Student: One lysine on a target loop has several of the antibody's acidic side chains gathered around it. The target is an AsnC/Lrp transcription regulator ligand binding domain-containing protein, possibly just one domain of it: MVVKAYVLVQAQLGMARSVAKAVTKIKGVKMVHAVTGVYDVIAYLELSDMTSLSELVIKKIQSAKGVERTHTAIVV

The starting antibody Fv, numbered sequentially along each chain, is: VH: EVQLVESGGGLVQPGGSLRLSCAASGFSVRDYVIHWVRQAPGKGLEWVASIKVRLEATYYADSVKGRFTISADTSKNTAYLQMNSLRAEDTAVYYCAREEGDKDMAYWGQGTLVTVSS VL: DIQMTQSPSSLSASVGDRVTITCRASQSIDYDVAWYQQKPGKAPKLLIYSATKLQSGVPSRFSGSRSGTDFTLTISSLQPEDFATYYCQQDDDPLYTFGQGTKVEIK

Predicted starting complex, target first:
């Protein structure tokens, strides 16, 4: 069963594109864009289970240089 | 049903070039990571290259950087490996493979043999 | 680059034996290890992903574990169809490295 999620990222000023590039490297990331508005980067993920989402992939996104905050929306 | 079929292998002289194809069916190459993995006769597996088409990202093993180029044509649903400046140590069966989310290479083709010799 | 050192390079075992194959990563990697089985003339088959998770359709006698930088594939009771070569693979975004392989042979 595939878990689908969006991760909405707030980044340090001027770092949206570098954060988006770093997130591109992470396994399970299907799409990523630097965006305008309240968030700076939006990533779309497809993963095998919820453990992969919370412990492996979200932690990698949160640890990327320039990431200040993340919010995750799971697709129902 | 997901299928990957490699083609384009053959005999080539050192310094030559060859282009491999990985024809995909049952999914779009745009939406999945495609890898090339090779195996020299009697040897183990060696990862060669990956492409993330939607993300416009390509990655290469150090052993092939600058000589090999991975690409895709989404209209033909096909990934490619352009191999230039071929060396004897590039002789191998070349597989293409697809990831499934955070699962590693869950789908593989049958492989195509590349022989580099004078 | 992360190197994966796989041991043993080969082993002989009988049907019913417990078989253990180890890969050691040269650097700390979180659960980004996969295990593959390959029979002669065939493409590799994914057995284990994320170090410990069993791929769909793979028998439950296969399991994976991690202790620090050591990753282990265990076959709890070897069956005739399990005689093959096994590879570990690290997936340390965006690069990939395979172990050297372990050939499991009939004793």
């Amino acid at each position: 069963m595939v878990v689908k999620a969006y991760v909405l990222v707030q980044a340090q000023l001027g770092m949206a594109r570098s954060v988006a590039k770093a997130v591109t490297k992470i396994k399970g990331v299907k799409m990523v864009h630097a965006v305008t508005g309240v968030y700076d980067v939006i990533a779309y993920l497809e993963l095998s289970d919820m453990t992969s989402l919370s412990e492996l992939v979200i932690k990698k996104i949160q640890s990327a240089k320039g990431v200040e905050r993340t919010h995750t929306a799971i697709v129902v | 049903e997901v299928q990957l079929v490699e083609s384009g292998g053959g005999l080539v002289q050192p310094g030559g070039s060859l282009r491999l194809s990985c024809a995909a069916s049952g999914f779009s190459v745009r939406d999945y990571v495609i890898h090339w993995v090779r195996q020299a006769p009697g040897k183990g597996l060696e990862w060669v290259a990956s492409i993330k088409v939607r993300l416009e990202a390509t990655y290469y093993a150090d052993s092939v950087k600058g000589r090999f180029t991975i690409s895709a044509d989404t209209s033909k649903n096909t990934a490619y490996l352009q191999m230039n400046s071929l060396r004897a140590e590039d002789t191998a069966v070349y597989y293409c493979a697809r990831e499934e989310g955070d699962k590693d290479m869950a789908y593989w083709g049958q492989g195509t043999l590349v022989t580099v010799s004078s | 680059d992360i190197q994966m050192t796989q041991s043993p390079s080969s082993l002989s075992a009988s049907v019913g034996d417990r078989v253990t194959i180890t890969c050691r990563a040269s650097q700390s990697i979180d659960y980004d290890v996969a295990w593959y089985q390959q029979k002669p003339g065939k493409a590799p088959k994914l057995l284990i992903y994320s170090a410990t998770k069993l791929q769909s359709g793979v028998p439950s006698r296969f399991s994976g574990s991690r202790s620090g930088t050591d990753f282990t594939l265990t076959i709890s009771s070897l069956q005739p169809e399990d005689f093959a070569t096994y590879y570990c693979q690290q997936d340390d975004d965006p690069l990939y490295t395979f172990g050297q392989g372990t050939k499991v042979e009939i004793k």

Tutor: That is the target's Lys27. Every structure and binding outcome we discuss comes from a model, not a measurement.

Student: If the binder carries heavy-chain p.Asp102Pro, is binding predicted to get stronger?

Tutor: No, it is predicted to weaken sharply. In CDR-H3, Asp102 hydrogen-bonds to target Ser48 and Ser52, and through its backbone to Lys27. Proline lacks both the carboxylate and a backbone NH, which may be why no reliable complex emerges.

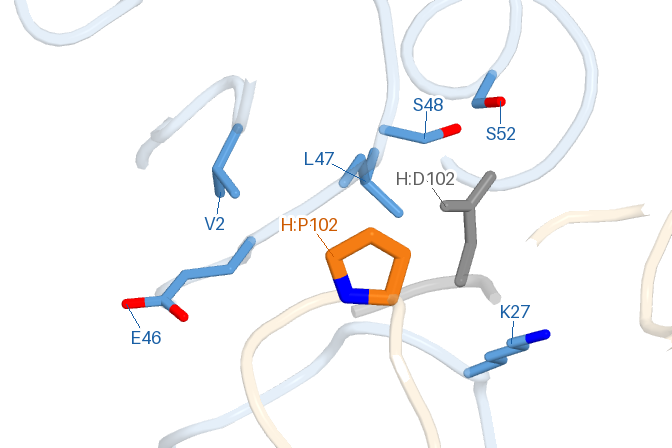
Heavy-chain p.Asp102Pro near target Lys27, Ser48 and Ser52, with the old side chain gray, the new one orange and target residues blue. Here and below, any dashes link polar atoms that lie close in one sampled model; the description keeps to bonds found in a majority of the models.

Student: Do light-chain p.Tyr31Arg, p.Ser50Tyr and p.Lys53Tyr favor binding or disfavor it?

Tutor: They strongly disfavor it, by prediction. Tyr31 in CDR-L1 and Ser50 in CDR-L2 have no steady contacts, but Lys53 forms a salt bridge with target Asp49 and a hydrogen bond with Ser52. Tyrosine cannot keep that bridge, though any of these swaps could explain the uncertain placement.

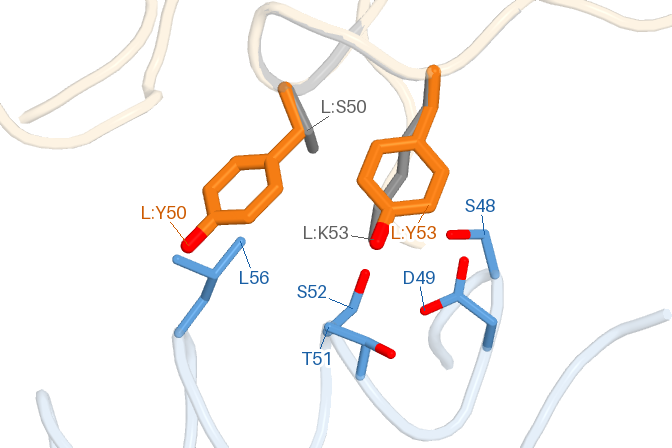
Light-chain p.Lys53Tyr and p.Ser50Tyr laid onto the earlier pose, near target Asp49 and Ser52.

Student: Claim: heavy-chain p.Asp104Gly makes a better predicted binder. Agree or disagree?

Tutor: Agree, and it becomes the current lead. This CDR-H3 position gives up its salt bridge with target Lys27, and heavy-chain Lys52 loses its bond to the Lys25 backbone, while light-chain Asp92 gains a bridge to Lys60. Perhaps glycine relaxes the loop or relieves crowding among the acids.

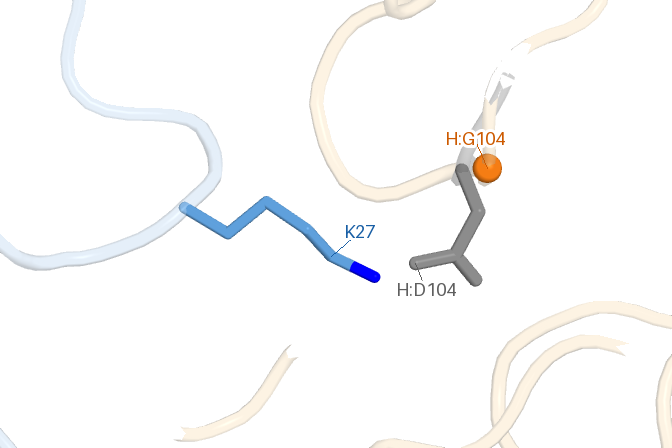
Heavy-chain p.Asp104Gly beside target Lys27.

Student: Is binding better after heavy-chain p.Lys52Arg and p.Lys103Ile with light-chain p.Asp92Glu?

Tutor: No, it is predicted to be worse. Each position keeps its partner: Arg52 in CDR-H2 the target's Thr24 backbone, Ile103 in CDR-H3 Ser48, and Glu92 in CDR-L3 Lys60. However, heavy-chain Asp102 loses its backbone bond to Lys27 and light-chain Tyr49 leaves Ser48, suggesting a shifted fit.

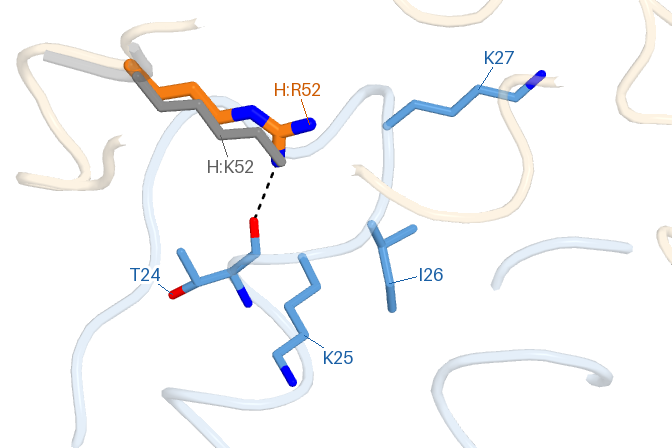
Heavy-chain p.Lys52Arg near target Thr24 and Lys25.

Student: Does heavy-chain p.Asp31Thr impair binding?

Tutor: Yes, severely, in the model. Asp31 in CDR-H1 makes a backbone hydrogen bond to target Lys30, and with threonine the antibody finds no convincing position. Threonine has the same backbone, so that contact alone doesn't explain it.

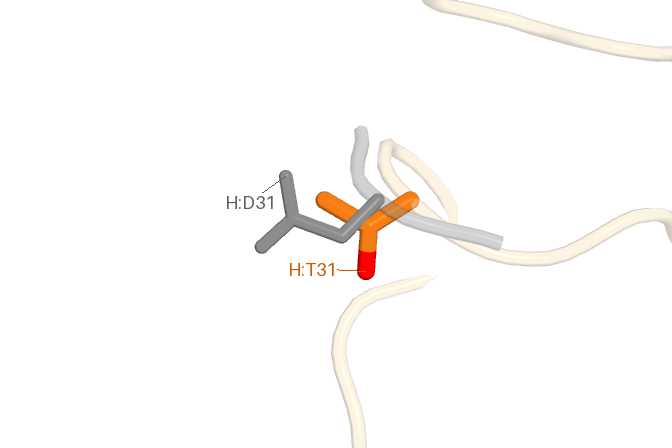
Heavy-chain p.Asp31Thr, with no target residue near enough to draw.

Student: With heavy-chain p.Asp102Tyr plus light-chain p.Tyr49Ser and p.Asp92Glu, would binding strengthen?

Tutor: No, it is expected to weaken greatly, with no dependable pose. The swaps alter Asp102's hydrogen-bond network, framework Tyr49's contact with target Ser48 and Asp92's bridge to Lys60 all at once, so the blame cannot be divided.

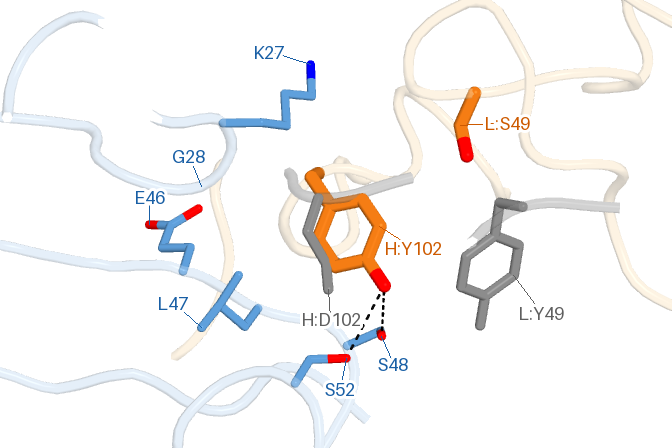
Heavy-chain p.Asp102Tyr and light-chain p.Tyr49Ser around target Leu47, Ser48 and Ser52.

Student: Does heavy-chain p.Asp102Phe alone favor or disfavor binding?

Tutor: It heavily disfavors predicted binding, and the complex is unresolved. Aspartate nestles against target Lys27, Leu47 and Ser48, whereas phenylalanine is bulky and cannot hydrogen-bond to the serines. Taken with proline and tyrosine, this suggests the spot needs a small polar acceptor.

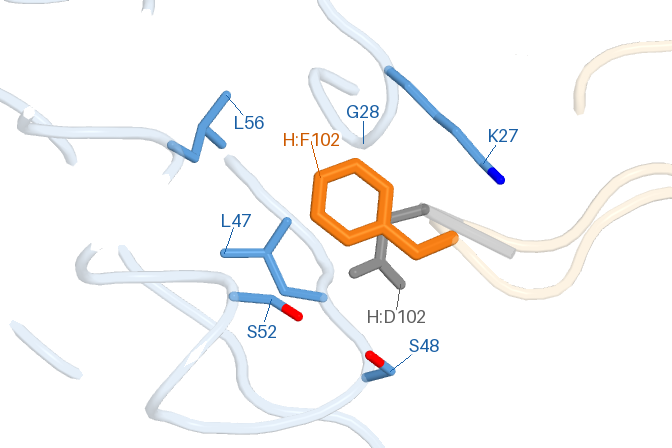
Heavy-chain p.Asp102Phe among target Lys27, Leu47, Ser48 and Ser52.

Student: Claim: heavy-chain p.Asp31Ser, p.Tyr32Glu and p.Arg54Gln together beat the current lead. Agree?

Tutor: Disagree; predicted binding is far worse. Ser31 keeps the backbone bond to target Lys30, and Gln54 in CDR-H2 still rests on Met31. In CDR-H1, Glu32 turns a glancing contact with Lys30 into a salt bridge but sits near Glu46. Repulsion there may contribute, as may losing Asp31.

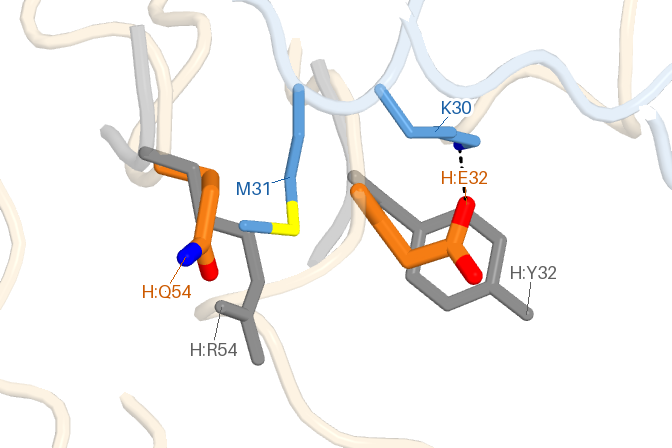
Heavy-chain p.Arg54Gln and p.Tyr32Glu near target Lys30 and Met31.

Student: Is binding better after heavy-chain p.Glu99Leu, or not?

Tutor: Not; the prediction is worse. Glu99 in CDR-H3 only grazes target Lys27, leucine makes no lasting contact, and light-chain Tyr49 slips off Ser48. The acid may offer longer-range attraction or support the loop's shape.

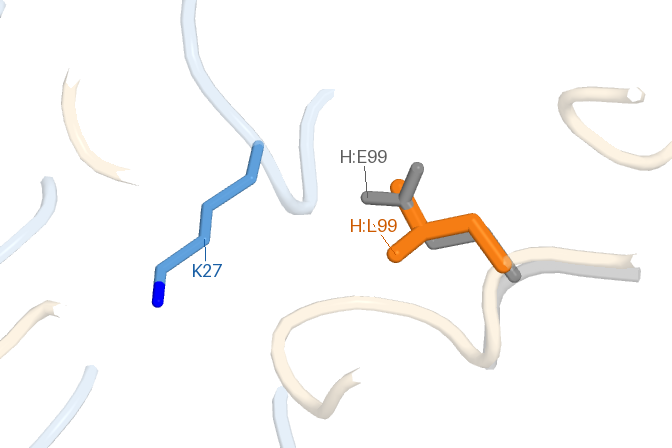
Heavy-chain p.Glu99Leu near target Lys27.

Student: Do heavy-chain p.Glu100Tyr and p.Lys103Tyr with light-chain p.Asp91Asn impair binding?

Tutor: No, they improve predicted binding, and all join Gly104 in the current lead. Where Glu100 in CDR-H3 has no steady partner, Tyr100 lies against target Val2 and Glu46 and hydrogen-bonds to the latter. Tyr103 keeps the contact with Ser48, and Asn91 in CDR-L3 trades a salt bridge with Lys27 for a hydrogen bond. Light-chain Asp92 adds a backbone bond to Lys60, while heavy-chain Asp102 loses its own to Lys27. Replacing an acid with a hydrogen-bonding ring near Glu46 makes chemical sense, but the credit belongs to the set.

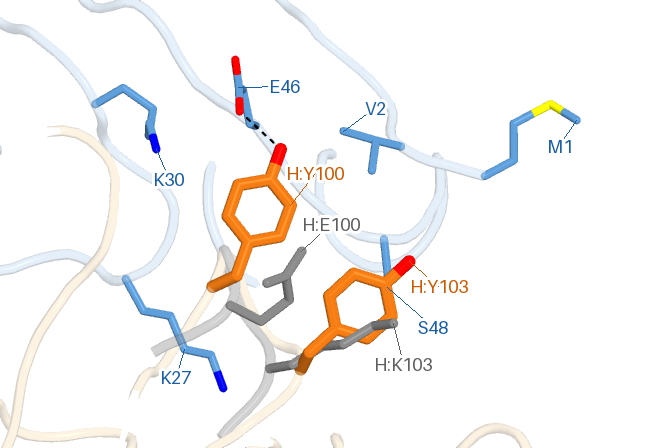
Heavy-chain p.Glu100Tyr and p.Lys103Tyr with target Val2, Glu46 and Ser48.

Student: If this lead carries heavy-chain p.Asp31Thr, does binding get stronger?

Tutor: No, the modelled binding is much weaker. This time the backbone bond to target Lys30 survives, but heavy-chain Tyr59 loses touch with Lys25. Aspartate's charge may matter near Lys30 even without a salt bridge.

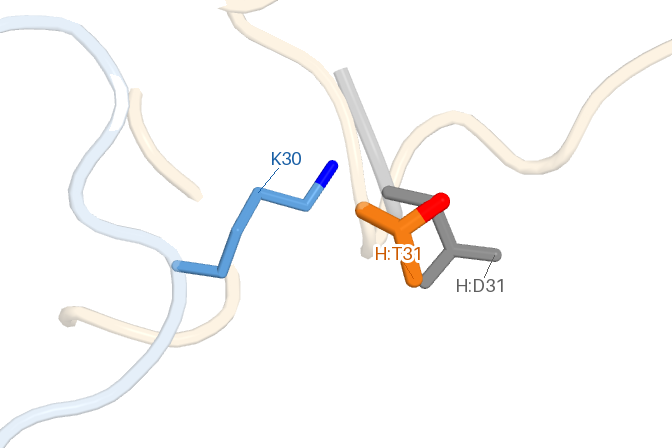
Heavy-chain p.Asp31Thr beside target Lys30.

Student: Do heavy-chain p.Tyr59Arg and p.Gly101Tyr with light-chain p.Ser50Lys favor or disfavor binding?

Tutor: They disfavor it greatly in the prediction, leaving no trustworthy arrangement. Tyr59 in CDR-H2 rests on target Lys25, Gly101 in CDR-H3 skims Lys27, Gly28, Glu46 and Leu47, and Ser50 brushes Ser52 and Leu56. Arginine could repel Lys25, and the other replacements may lack room.

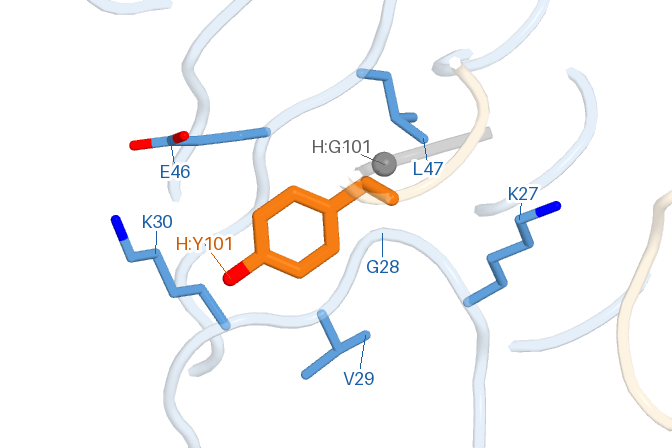
Heavy-chain p.Gly101Tyr near target Lys27, Gly28, Glu46 and Leu47.

Student: Claim: heavy-chain p.Asp31Gln improves on the current lead. Agree or disagree?

Tutor: Disagree; it is predicted to bind worse, though less drastically than threonine. The backbone bond to target Lys30 remains. Every replacement tried here is neutral and falls short, which fits a role for charge without proving it.

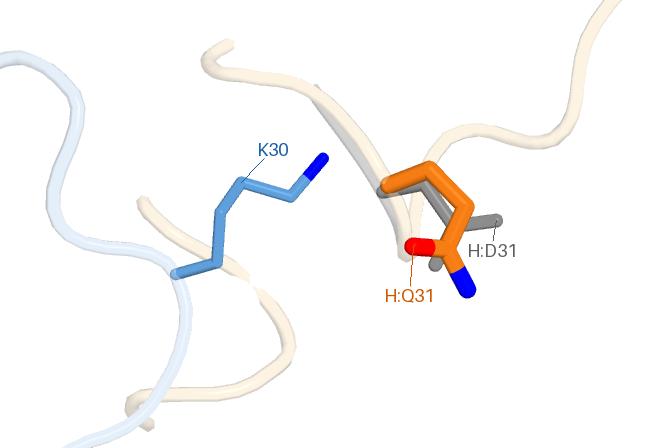
Heavy-chain p.Asp31Gln beside target Lys30.

Student: Is binding better after heavy-chain p.Tyr32Arg with light-chain p.Tyr49His and p.Ser50Val?

Tutor: No, the computed result is far worse, and the pose is uncertain. The original residues only lightly touch the target: Tyr32 at Lys30, Tyr49 at Ser48, and Ser50 at Ser52 and Leu56. Arginine near Lys30 might be repelled, but such faint contacts settle little.

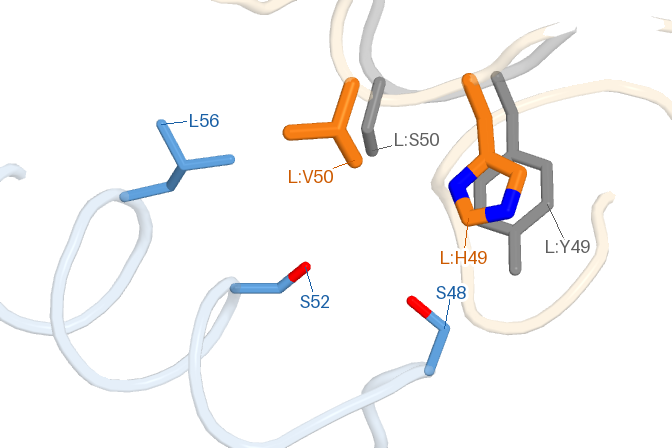
Light-chain p.Ser50Val and p.Tyr49His near target Ser48, Ser52 and Leu56.

Student: Does heavy-chain p.Leu55Arg impair binding?

Tutor: Yes, predicted binding suffers badly. Leu55 in CDR-H2 fits against target Thr24, Val29 and Met31, a largely nonpolar patch. Burying a long, charged side chain there is probably costly, and the model cannot settle on a complex.

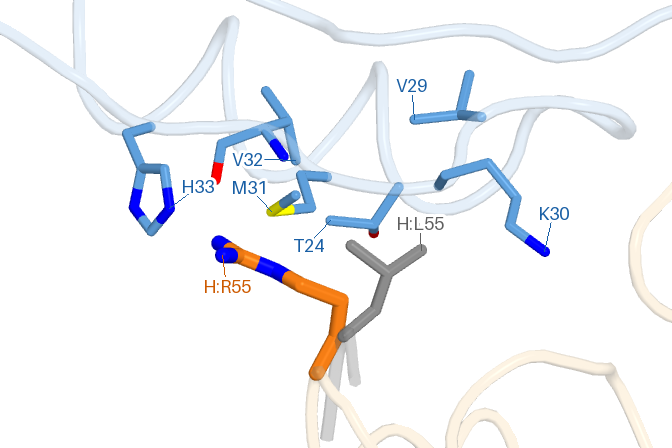
Heavy-chain p.Leu55Arg laid onto the earlier pose, near target Thr24, Val29 and Met31.

Student: With light-chain p.Ser50Tyr alone, would binding strengthen?

Tutor: No, it is expected to fall steeply, again without a credible pose. Serine just reaches target Ser52 and Leu56 on a helix. Tyrosine, lysine and valine are all larger, so space may be tight, although only tyrosine is tested alone.

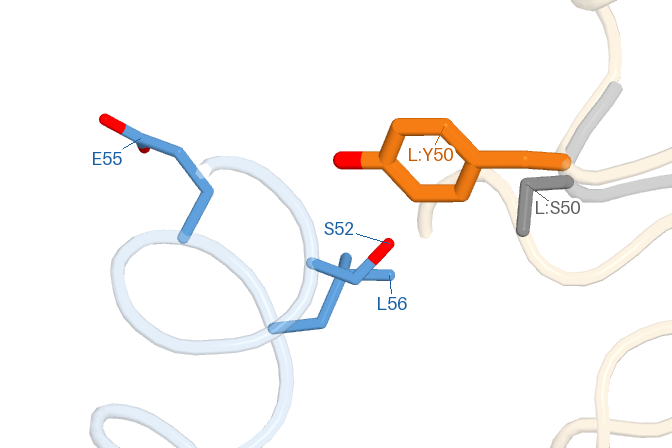
Light-chain p.Ser50Tyr near target Ser52, Glu55 and Leu56.

Student: Does light-chain p.Asp92Phe favor or disfavor binding?

Tutor: It strongly disfavors it, according to the model. Asp92 holds target Lys60 by a salt bridge and a backbone hydrogen bond. Phenylalanine removes the charge and adds bulk, plausibly explaining why the placement becomes unreliable.

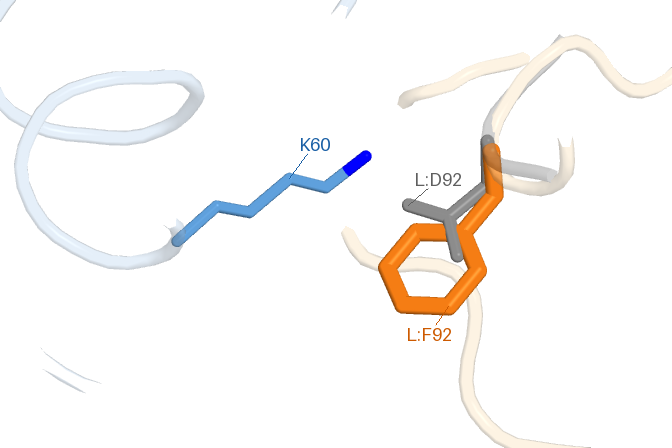
Light-chain p.Asp92Phe laid onto the earlier pose, beside target Lys60.

Student: Which design comes out best overall?

Tutor: The one carrying heavy-chain p.Glu100Tyr, p.Lys103Tyr and p.Asp104Gly with light-chain p.Asp91Asn. It is predicted to bind far better than the start, with moderate confidence in its interface: VH: EVQLVESGGGLVQPGGSLRLSCAASGFSVRDYVIHWVRQAPGKGLEWVASIKVRLEATYYADSVKGRFTISADTSKNTAYLQMNSLRAEDTAVYYCAREYGDYGMAYWGQGTLVTVSS VL: DIQMTQSPSSLSASVGDRVTITCRASQSIDYDVAWYQQKPGKAPKLLIYSATKLQSGVPSRFSGSRSGTDFTLTISSLQPEDFATYYCQQNDDPLYTFGQGTKVEIK

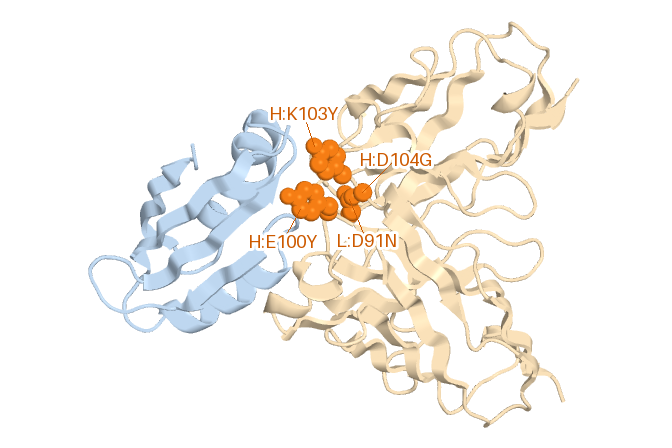
The final complex, target pale blue and binder pale orange, with side chains that differ from the start as orange spheres.

Student: So what does this target want from a binder?

Tutor: The predictions favor a small acid at heavy-chain 102 for the target's Ser48 and Ser52, a nonpolar side chain at heavy-chain 55 for the Val29 and Met31 patch, and aspartate at heavy-chain 31 near Lys30. They favor keeping heavy-chain Glu99, with light-chain Asp92 facing Lys60. The best model also pairs light-chain Asp32 with Lys27 and Lys60, and light-chain Lys53 with Asp49.

Extra salt bridges do not guarantee a gain: both improving rounds give one up at Lys27. The favored changes are glycine at heavy-chain 104 and, as a group, tyrosines at heavy-chain 100 and 103 with light-chain Asn91. The predictions argue against rings at heavy-chain 102 or light-chain 92, bulk at light-chain 50, and positive charge on the nonpolar patch.